# Substitutions in a Minibinder Against Guanylate Kinase

The target was guanylate kinase from Chloroflexota, possibly a single domain of it.

Target sequence: MEIANLIQQKNNQPLVIILTGPSGVGKDAALNELKKLDRQWHFVVTTTTRSIRFNEIDGKDYMFVSPEEFQKTLEQNGFLEYAQVYDKWYGVPKNQVTEPISKGKDVILKVDVQGAATIKSLIPSAISIFMIPGSMSDLEHRLTSRMTESENQLNLRLEVAKTELEQINNFEYYIINSEDNLDGAVEQIDKIITVEKARLNRPPFTIH

Starting binder sequence: MAEFIRRIKILFATGRFEESMRPLLDRIAREANEFFRSRGLPLIKSSSFQDVRRGFRNEDLYIDFLEFLRNK

Folding the sequences together gives this model.
């Protein structure tokens, strides 16, 4: 095998990226900025049984399916993770990872802190990135600005977010997401992906 | 109650269940089903850690549950 072919094979090893962080850290804003880059990245689309809203696009915001379709996929073990929210179901389809990987695309999966451990156990080769705010006061400000919640609920959200931040050492990387510098957060993620593709002994992609 | 809520937050944030935590998890499942019943929501079918955690993956519902406990 020529060295040029080996280098090309190493450069075409697609990655699975788990992007997580506490509520209020701005995961959706960072994800939207990542989508603007001209990269071969697939952003995982969650499947849901709730009805599409007027400003949503099927296949982009969610994969909107019937409860019967959801149940069929669930019985076939077709979700990495799933949850029930009131009477509606949400699930992260395995094919949203396996299909883009087979096409040589990196996969970016946004998940909350509770779900990150589950995904990592199913995809051990996944690279876990923990997003933190630029400062604790920024996090508190974002949570306070929701305006529709009681003081008690706001305090509980702060308590939960602080407990989730304490889990940072369970992750492989952290990045800082400052609202005034979303380009910086994108650059940090792009750099992690570049460095990980240069590793000589990466475990192969598997999904359990 | 404050200690119970603190232990819930740690268990859910870590995602690490050990069998020595069984009494904690059983209590969480009982309180969760009281909460779900009061809201007319589907009950958790088992007290396995995954089923209990899955019932609270939505953060708004989870915060409502913690508030329910704090107000008991």

All structures and binding effects described here were predicted by computation rather than measured in a laboratory.

## Round 1: Phe12→Leu and Glu67→Asp

In the binder's first helix, Phe12 grazed target Gln114. In its fourth, Glu67 hydrogen-bonded to target Gln153 and lay against Gln153 and Leu156. The double substitution was predicted to bind far worse. No reliable binding arrangement emerged. The shorter aspartate may have fallen short of Gln153, but neither change was tested alone.

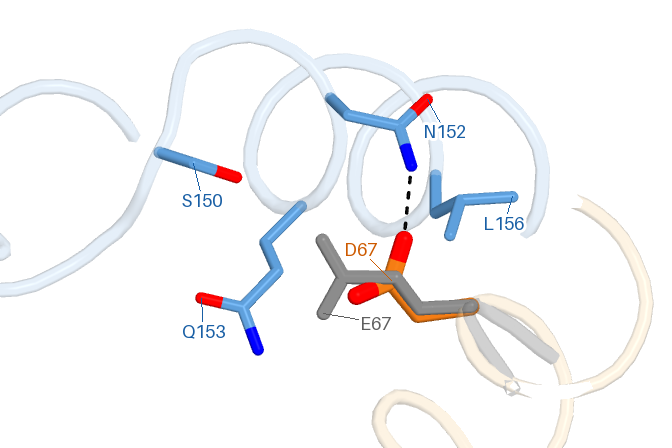
Glu67→Asp near target Asn152, Gln153 and Leu156, with the old side chain gray, the new one orange and target residues blue. Each close-up shows one of several predicted models, with close polar atoms joined by dashes; the text counts only contacts that most of the models share.

## Round 2: Phe12→Met and Tyr62→Ser

With the starting design still the parent, Phe12 was replaced together with Tyr62, which rested on target Val160 from helix 4. Predicted affinity fell sharply, and the binder could not be placed with confidence. Serine plausibly left the hydrophobic valine uncovered, though methionine may have contributed.

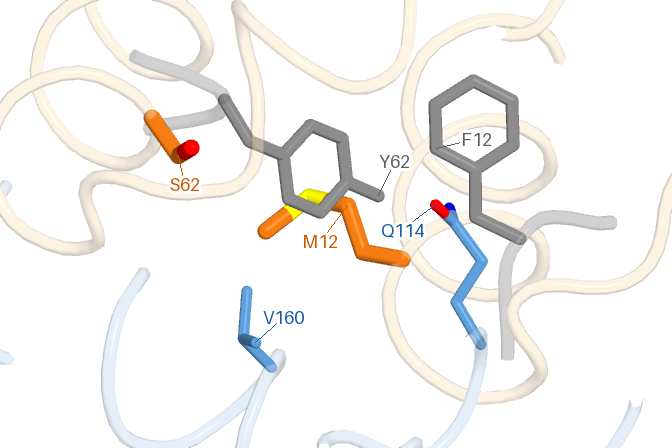
Phe12→Met and Tyr62→Ser beside target Gln114 and Val160.

## Round 3: Gln50→Glu

Gln50, in binder helix 3, had no lasting contact with the target. Making it acidic was expected to hurt greatly, and no dependable complex resulted. The contacts did not explain this, although repulsion from target Glu81, which helix 3 faced, was a possibility.

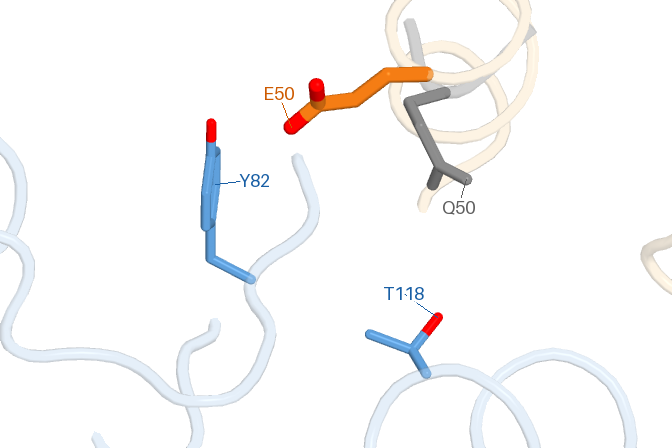
Gln50→Glu overlaid on the parent's pose, near target Tyr82 and Thr118.

## Round 4: Thr14→Ser

Thr14 in binder helix 1 only brushed target Gln167. Removing its methyl group greatly increased predicted affinity, and the variant became the parent. Serine lightly touched target Ala117 and Gln167, too little to explain the gain. An unbranched residue may have let the helix settle more comfortably.

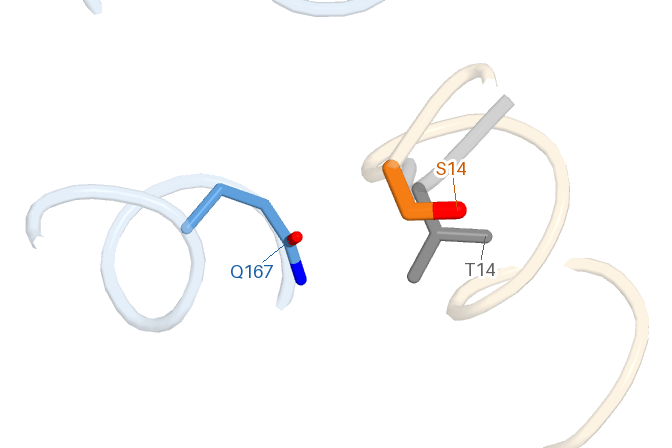
Thr14→Ser beside target Gln167.

## Round 5: Ile10→Ala

Binder Ile10, also in helix 1, made marginal contact with target Thr163. By the model, the alanine variant was much less likely to bind. The marginal contact persisted, but binder Phe12 lost the packing it had in this parent against target Gln114, while binder Arg53 gained a hydrogen bond to that glutamine. This suggested an indirect effect on how the helix sat.

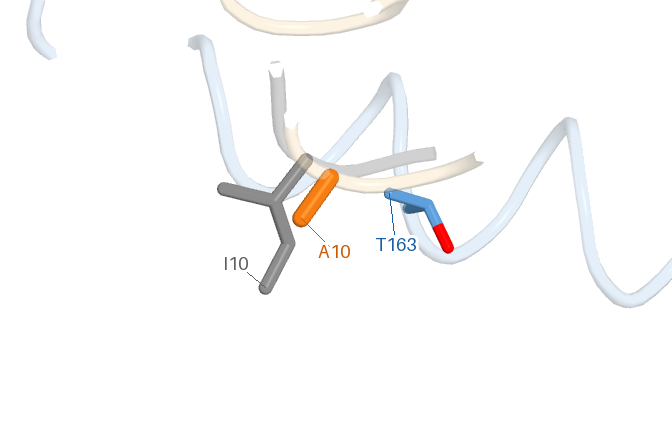
Ile10→Ala beside target Thr163.

## Round 6: Ala13→Leu and Arg54→Gly

Ala13 in helix 1 nestled against target Thr163, Glu164 and Gln167. Arg54 in helix 3 hydrogen-bonded to target Tyr82 and lay along Tyr82 and Ala83. Together, the substitutions were predicted to weaken binding severely.

Leucine additionally reached target Val113, while glycine only skimmed the target's strand. Binder Lys9 left target Val160, and binder Phe12 and Arg53 lost contacts with target Gln114. Wedging by leucine, lost arginine bonds or a helix loosened by glycine could each have been responsible.

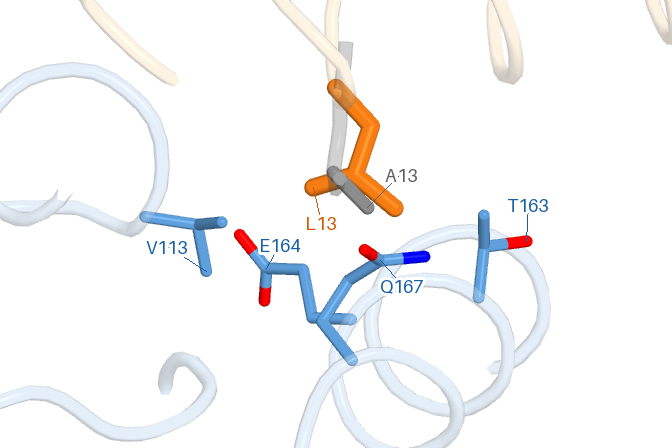
Ala13→Leu among target Val113, Thr163, Glu164 and Gln167.

## Round 7: Tyr62→Trp

The binder tyrosine covering target Val160 was exchanged for a larger aromatic residue. A large decrease in predicted affinity followed. Tryptophan still covered Val160, but binder Lys9 no longer did, and binder Phe12 and Arg53 again lost contacts with target Gln114. The position seemed to require a particular shape as well as hydrophobic surface.

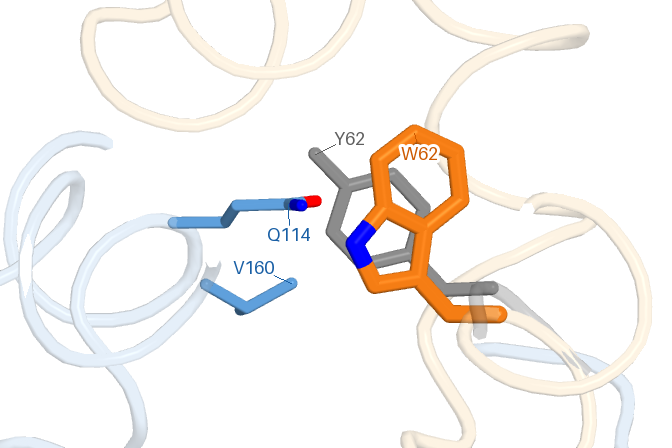
Tyr62→Trp near target Gln114 and Val160.

## Round 8: Arg53→Lys and Tyr62→Ile

Arg53 in helix 3 hydrogen-bonded to target Thr118 and the backbone of Gln114, while binder Tyr62 lay on target Val160. This variant was predicted to bind far worse and had no well-defined position on the target. Lysine offers fewer hydrogen-bonding geometries than arginine, and isoleucine lacks a flat ring, so either could have mattered.

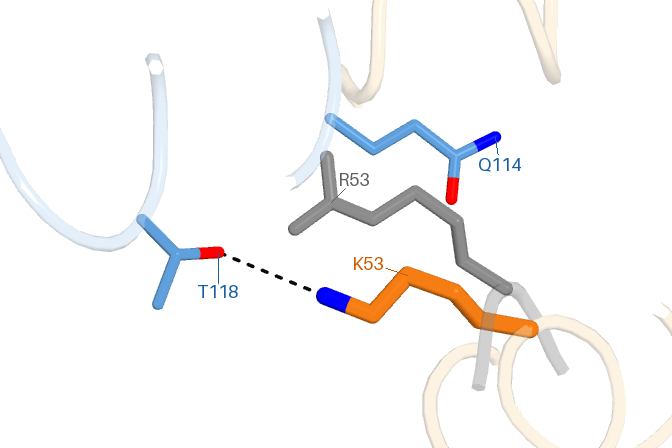
Arg53→Lys near target Gln114 and Thr118.

## Round 9: Lys9→Ile and Glu59→Arg

Lys9 in helix 1 lay across target Glu159, Val160 and Thr163, forming a salt bridge with Glu159. Glu59 in helix 4 hydrogen-bonded to target Ser23 and paired with Arg146 and Arg157. The combination was predicted to bind better, and both substitutions were carried forward.

Isoleucine kept the packing without the charge, and arginine traded the old partners for a salt bridge with target Glu164. Binder Pro42 came to rest on target Gln84, while binder Glu67 left target Leu156. Nonpolar packing and the new ion pair may both have helped.

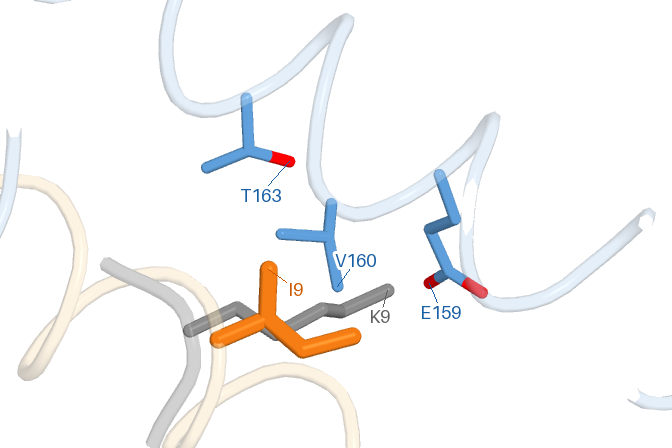
Lys9→Ile against target Glu159, Val160 and Thr163.

## Round 10: Leu66→Glu

Leu66 in binder helix 4 met target Leu156. Glutamate here was expected to hurt badly, leaving no credible bound arrangement. It probably spoiled a hydrophobic contact while bringing negative charge near target Glu159.

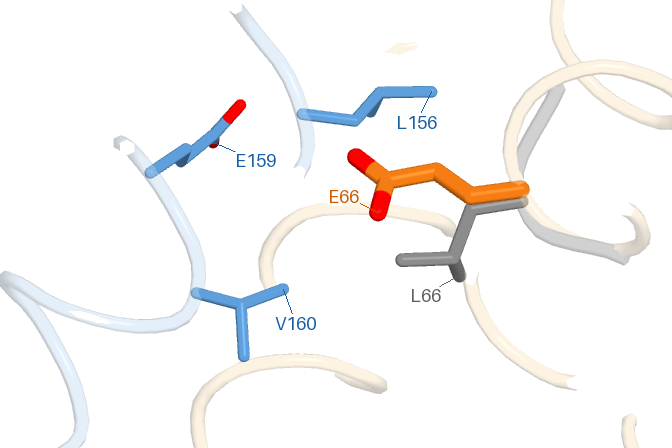
Leu66→Glu overlaid on the parent's pose, with target Leu156, Glu159 and Val160.

## Round 11: Phe12→Met and Gly15→Asp

Binder Phe12 leaned on target Gln114, and Gly15, in the following loop, grazed target Gln114, Ala117 and Thr118. Predicted affinity dropped steeply, and the complex became uncertain. Aspartate may have crowded the loop. Alternatively, the aromatic ring mattered, although Phe12 had never been replaced alone.

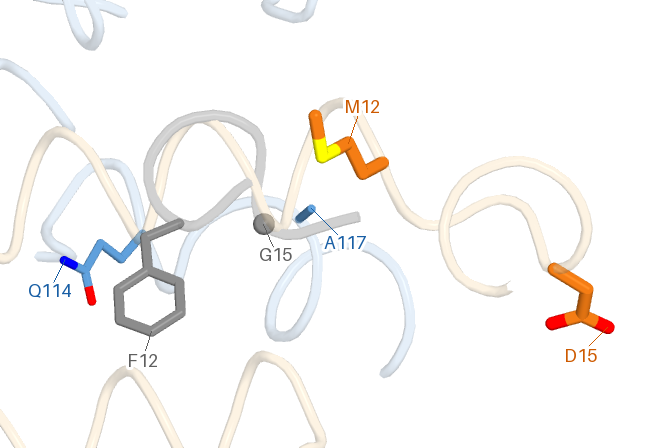
Gly15→Asp and Phe12→Met overlaid on the parent's pose, near target Gln114 and Ala117.

## Round 12: Ile10→Ala

Binder Ile10, still just touching target Thr163, was shortened again, now in a parent carrying Ile9 and Arg59. Predicted binding was essentially unchanged, and the parent was retained. Alanine kept the light contact, and nothing shifted elsewhere. The round 9 substitutions apparently made the binder less dependent on this side chain.

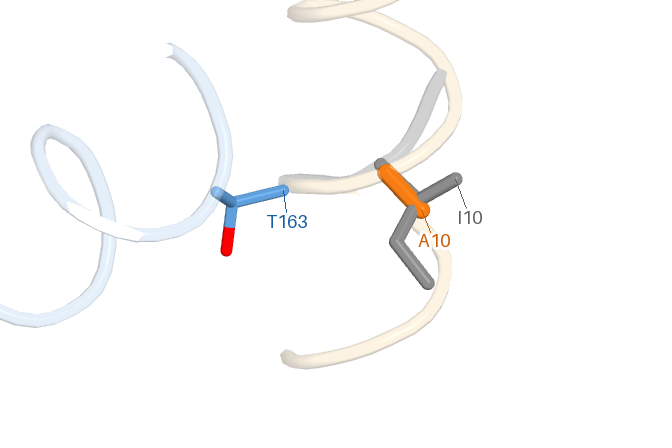
Ile10→Ala next to target Thr163.

## Round 13: Leu61→Phe

Leu61 in binder helix 4 made no consistent target contact. The phenylalanine variant was predicted to bind worse. Its ring reached target Tyr86, and binder Arg57 met target Gln114, but binder Pro42 left target Gln84 and binder Arg70 lost its salt bridge to target Glu159. Accommodating the ring seemingly cost more than it returned.

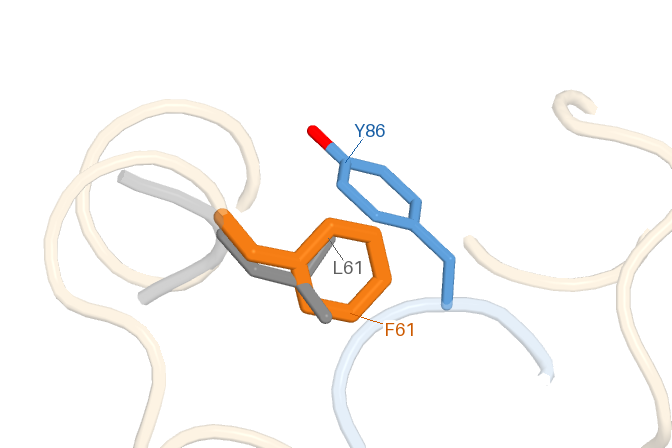
Leu61→Phe beside target Tyr86.

## Round 14: Arg59→Gly

Binder Arg59 was paired with target Glu164. Removing its side chain made binding much less likely, by the model. Glycine retained only a faint contact with target Arg157. The lost salt bridge was a likely cause, perhaps compounded by glycine's poor helix propensity.

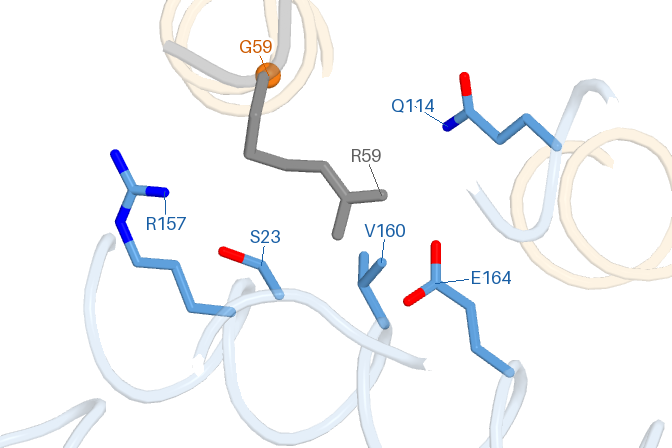
Arg59→Gly with target Ser23, Arg157 and Glu164 among the surrounding residues.

## Round 15: Arg57→Ala

Arg57 in binder helix 3 formed salt bridges with target Glu81 and Asp112 and lay against Ala83. Predicted affinity increased with alanine, and this variant became the parent.

Alanine only brushed target Ala83 and Asp112, but binder Arg53 and Arg54 both took up salt bridges with target Glu81. They gave up hydrogen bonds to target Thr118 and the backbones of Gln114 and Tyr82. Thinning the arginine cluster may have relieved crowding and repulsion while keeping Glu81 paired.

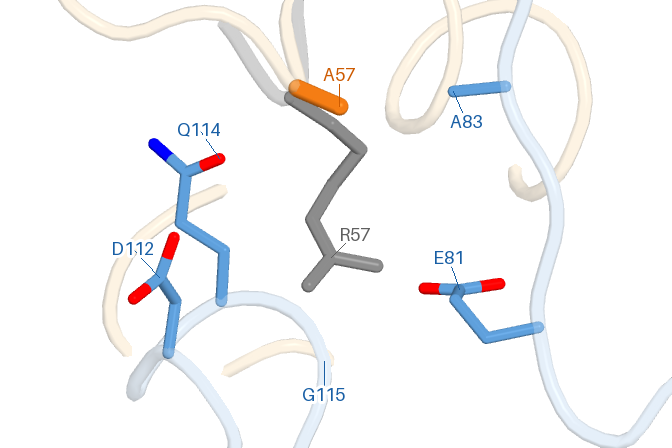
Arg57→Ala near target Glu81, Ala83 and Asp112.

## Round 16: Asp64→Asn

Asp64 in binder helix 4 hydrogen-bonded to target Gln153. Its neutral counterpart was predicted to bind far worse. That bond survived, but binder Arg54 turned from target Glu81 to Ala83 and the Tyr82 backbone, and binder Arg16 left target Ala117. The charge appeared to matter, though the local contacts did not show why.

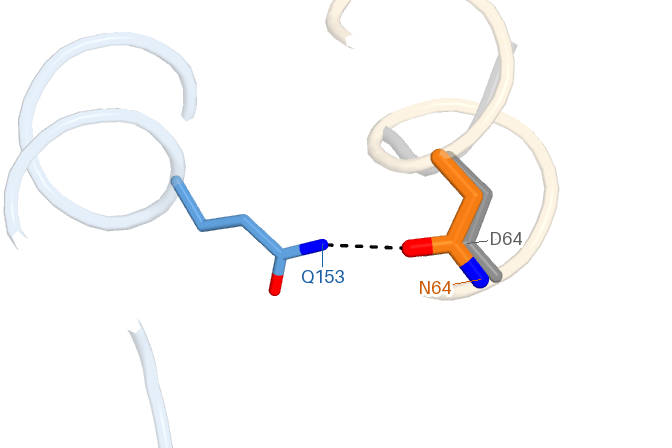
Asp64→Asn beside target Gln153.

## The final design: Lys9→Ile, Thr14→Ser, Arg57→Ala and Glu59→Arg

The best design came from round 15. It was predicted to bind far better than the starting binder, with a confidently modelled interface.

Final sequence: MAEFIRRIIILFASGRFEESMRPLLDRIAREANEFFRSRGLPLIKSSSFQDVRRGFANRDLYIDFLEFLRNK

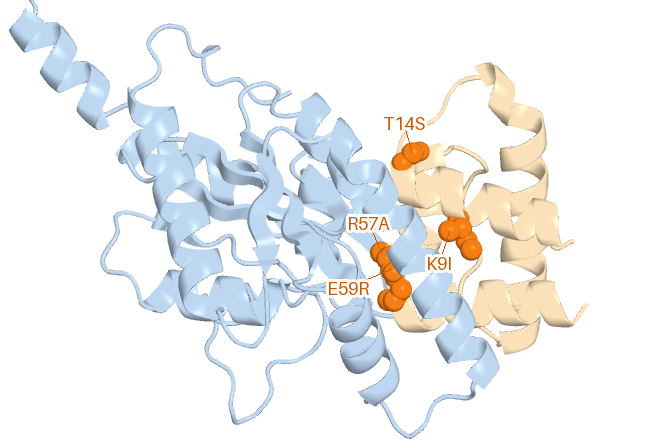
The final complex, with the target pale blue, the binder pale orange and the substituted side chains as orange spheres.

## What the target wants from a binder

The predictions favored closely fitted, largely nonpolar side chains along the target helix bearing Leu156, Val160 and Thr163, supplied by binder Ile9, Ala13, Tyr62, Ile63 and Leu66. Nearby, binder Phe12 covered target Gln114, and serine was preferred to threonine at position 14. Binder Leu41, Pro42 and Asn58 lined target residues 84 to 86.

Around this core, they favored complementary charges: binder Arg53 and Arg54 for target Glu81, Arg59 for target Glu164, Arg70 for target Glu159, and Asp60 for target Arg146 and Arg157. Binder Asp64 and Glu67 supplied hydrogen bonds to target Gln153, while position 57 did better with alanine than with another arginine.

The predictions disfavored glutamate at binder positions 50 and 66, larger side chains at 61 and 62, glycine at 59 and loss of the charge at 64. A new contact was no guarantee of better predicted binding, and tolerance of alanine at position 10 depended on the rest of the binder.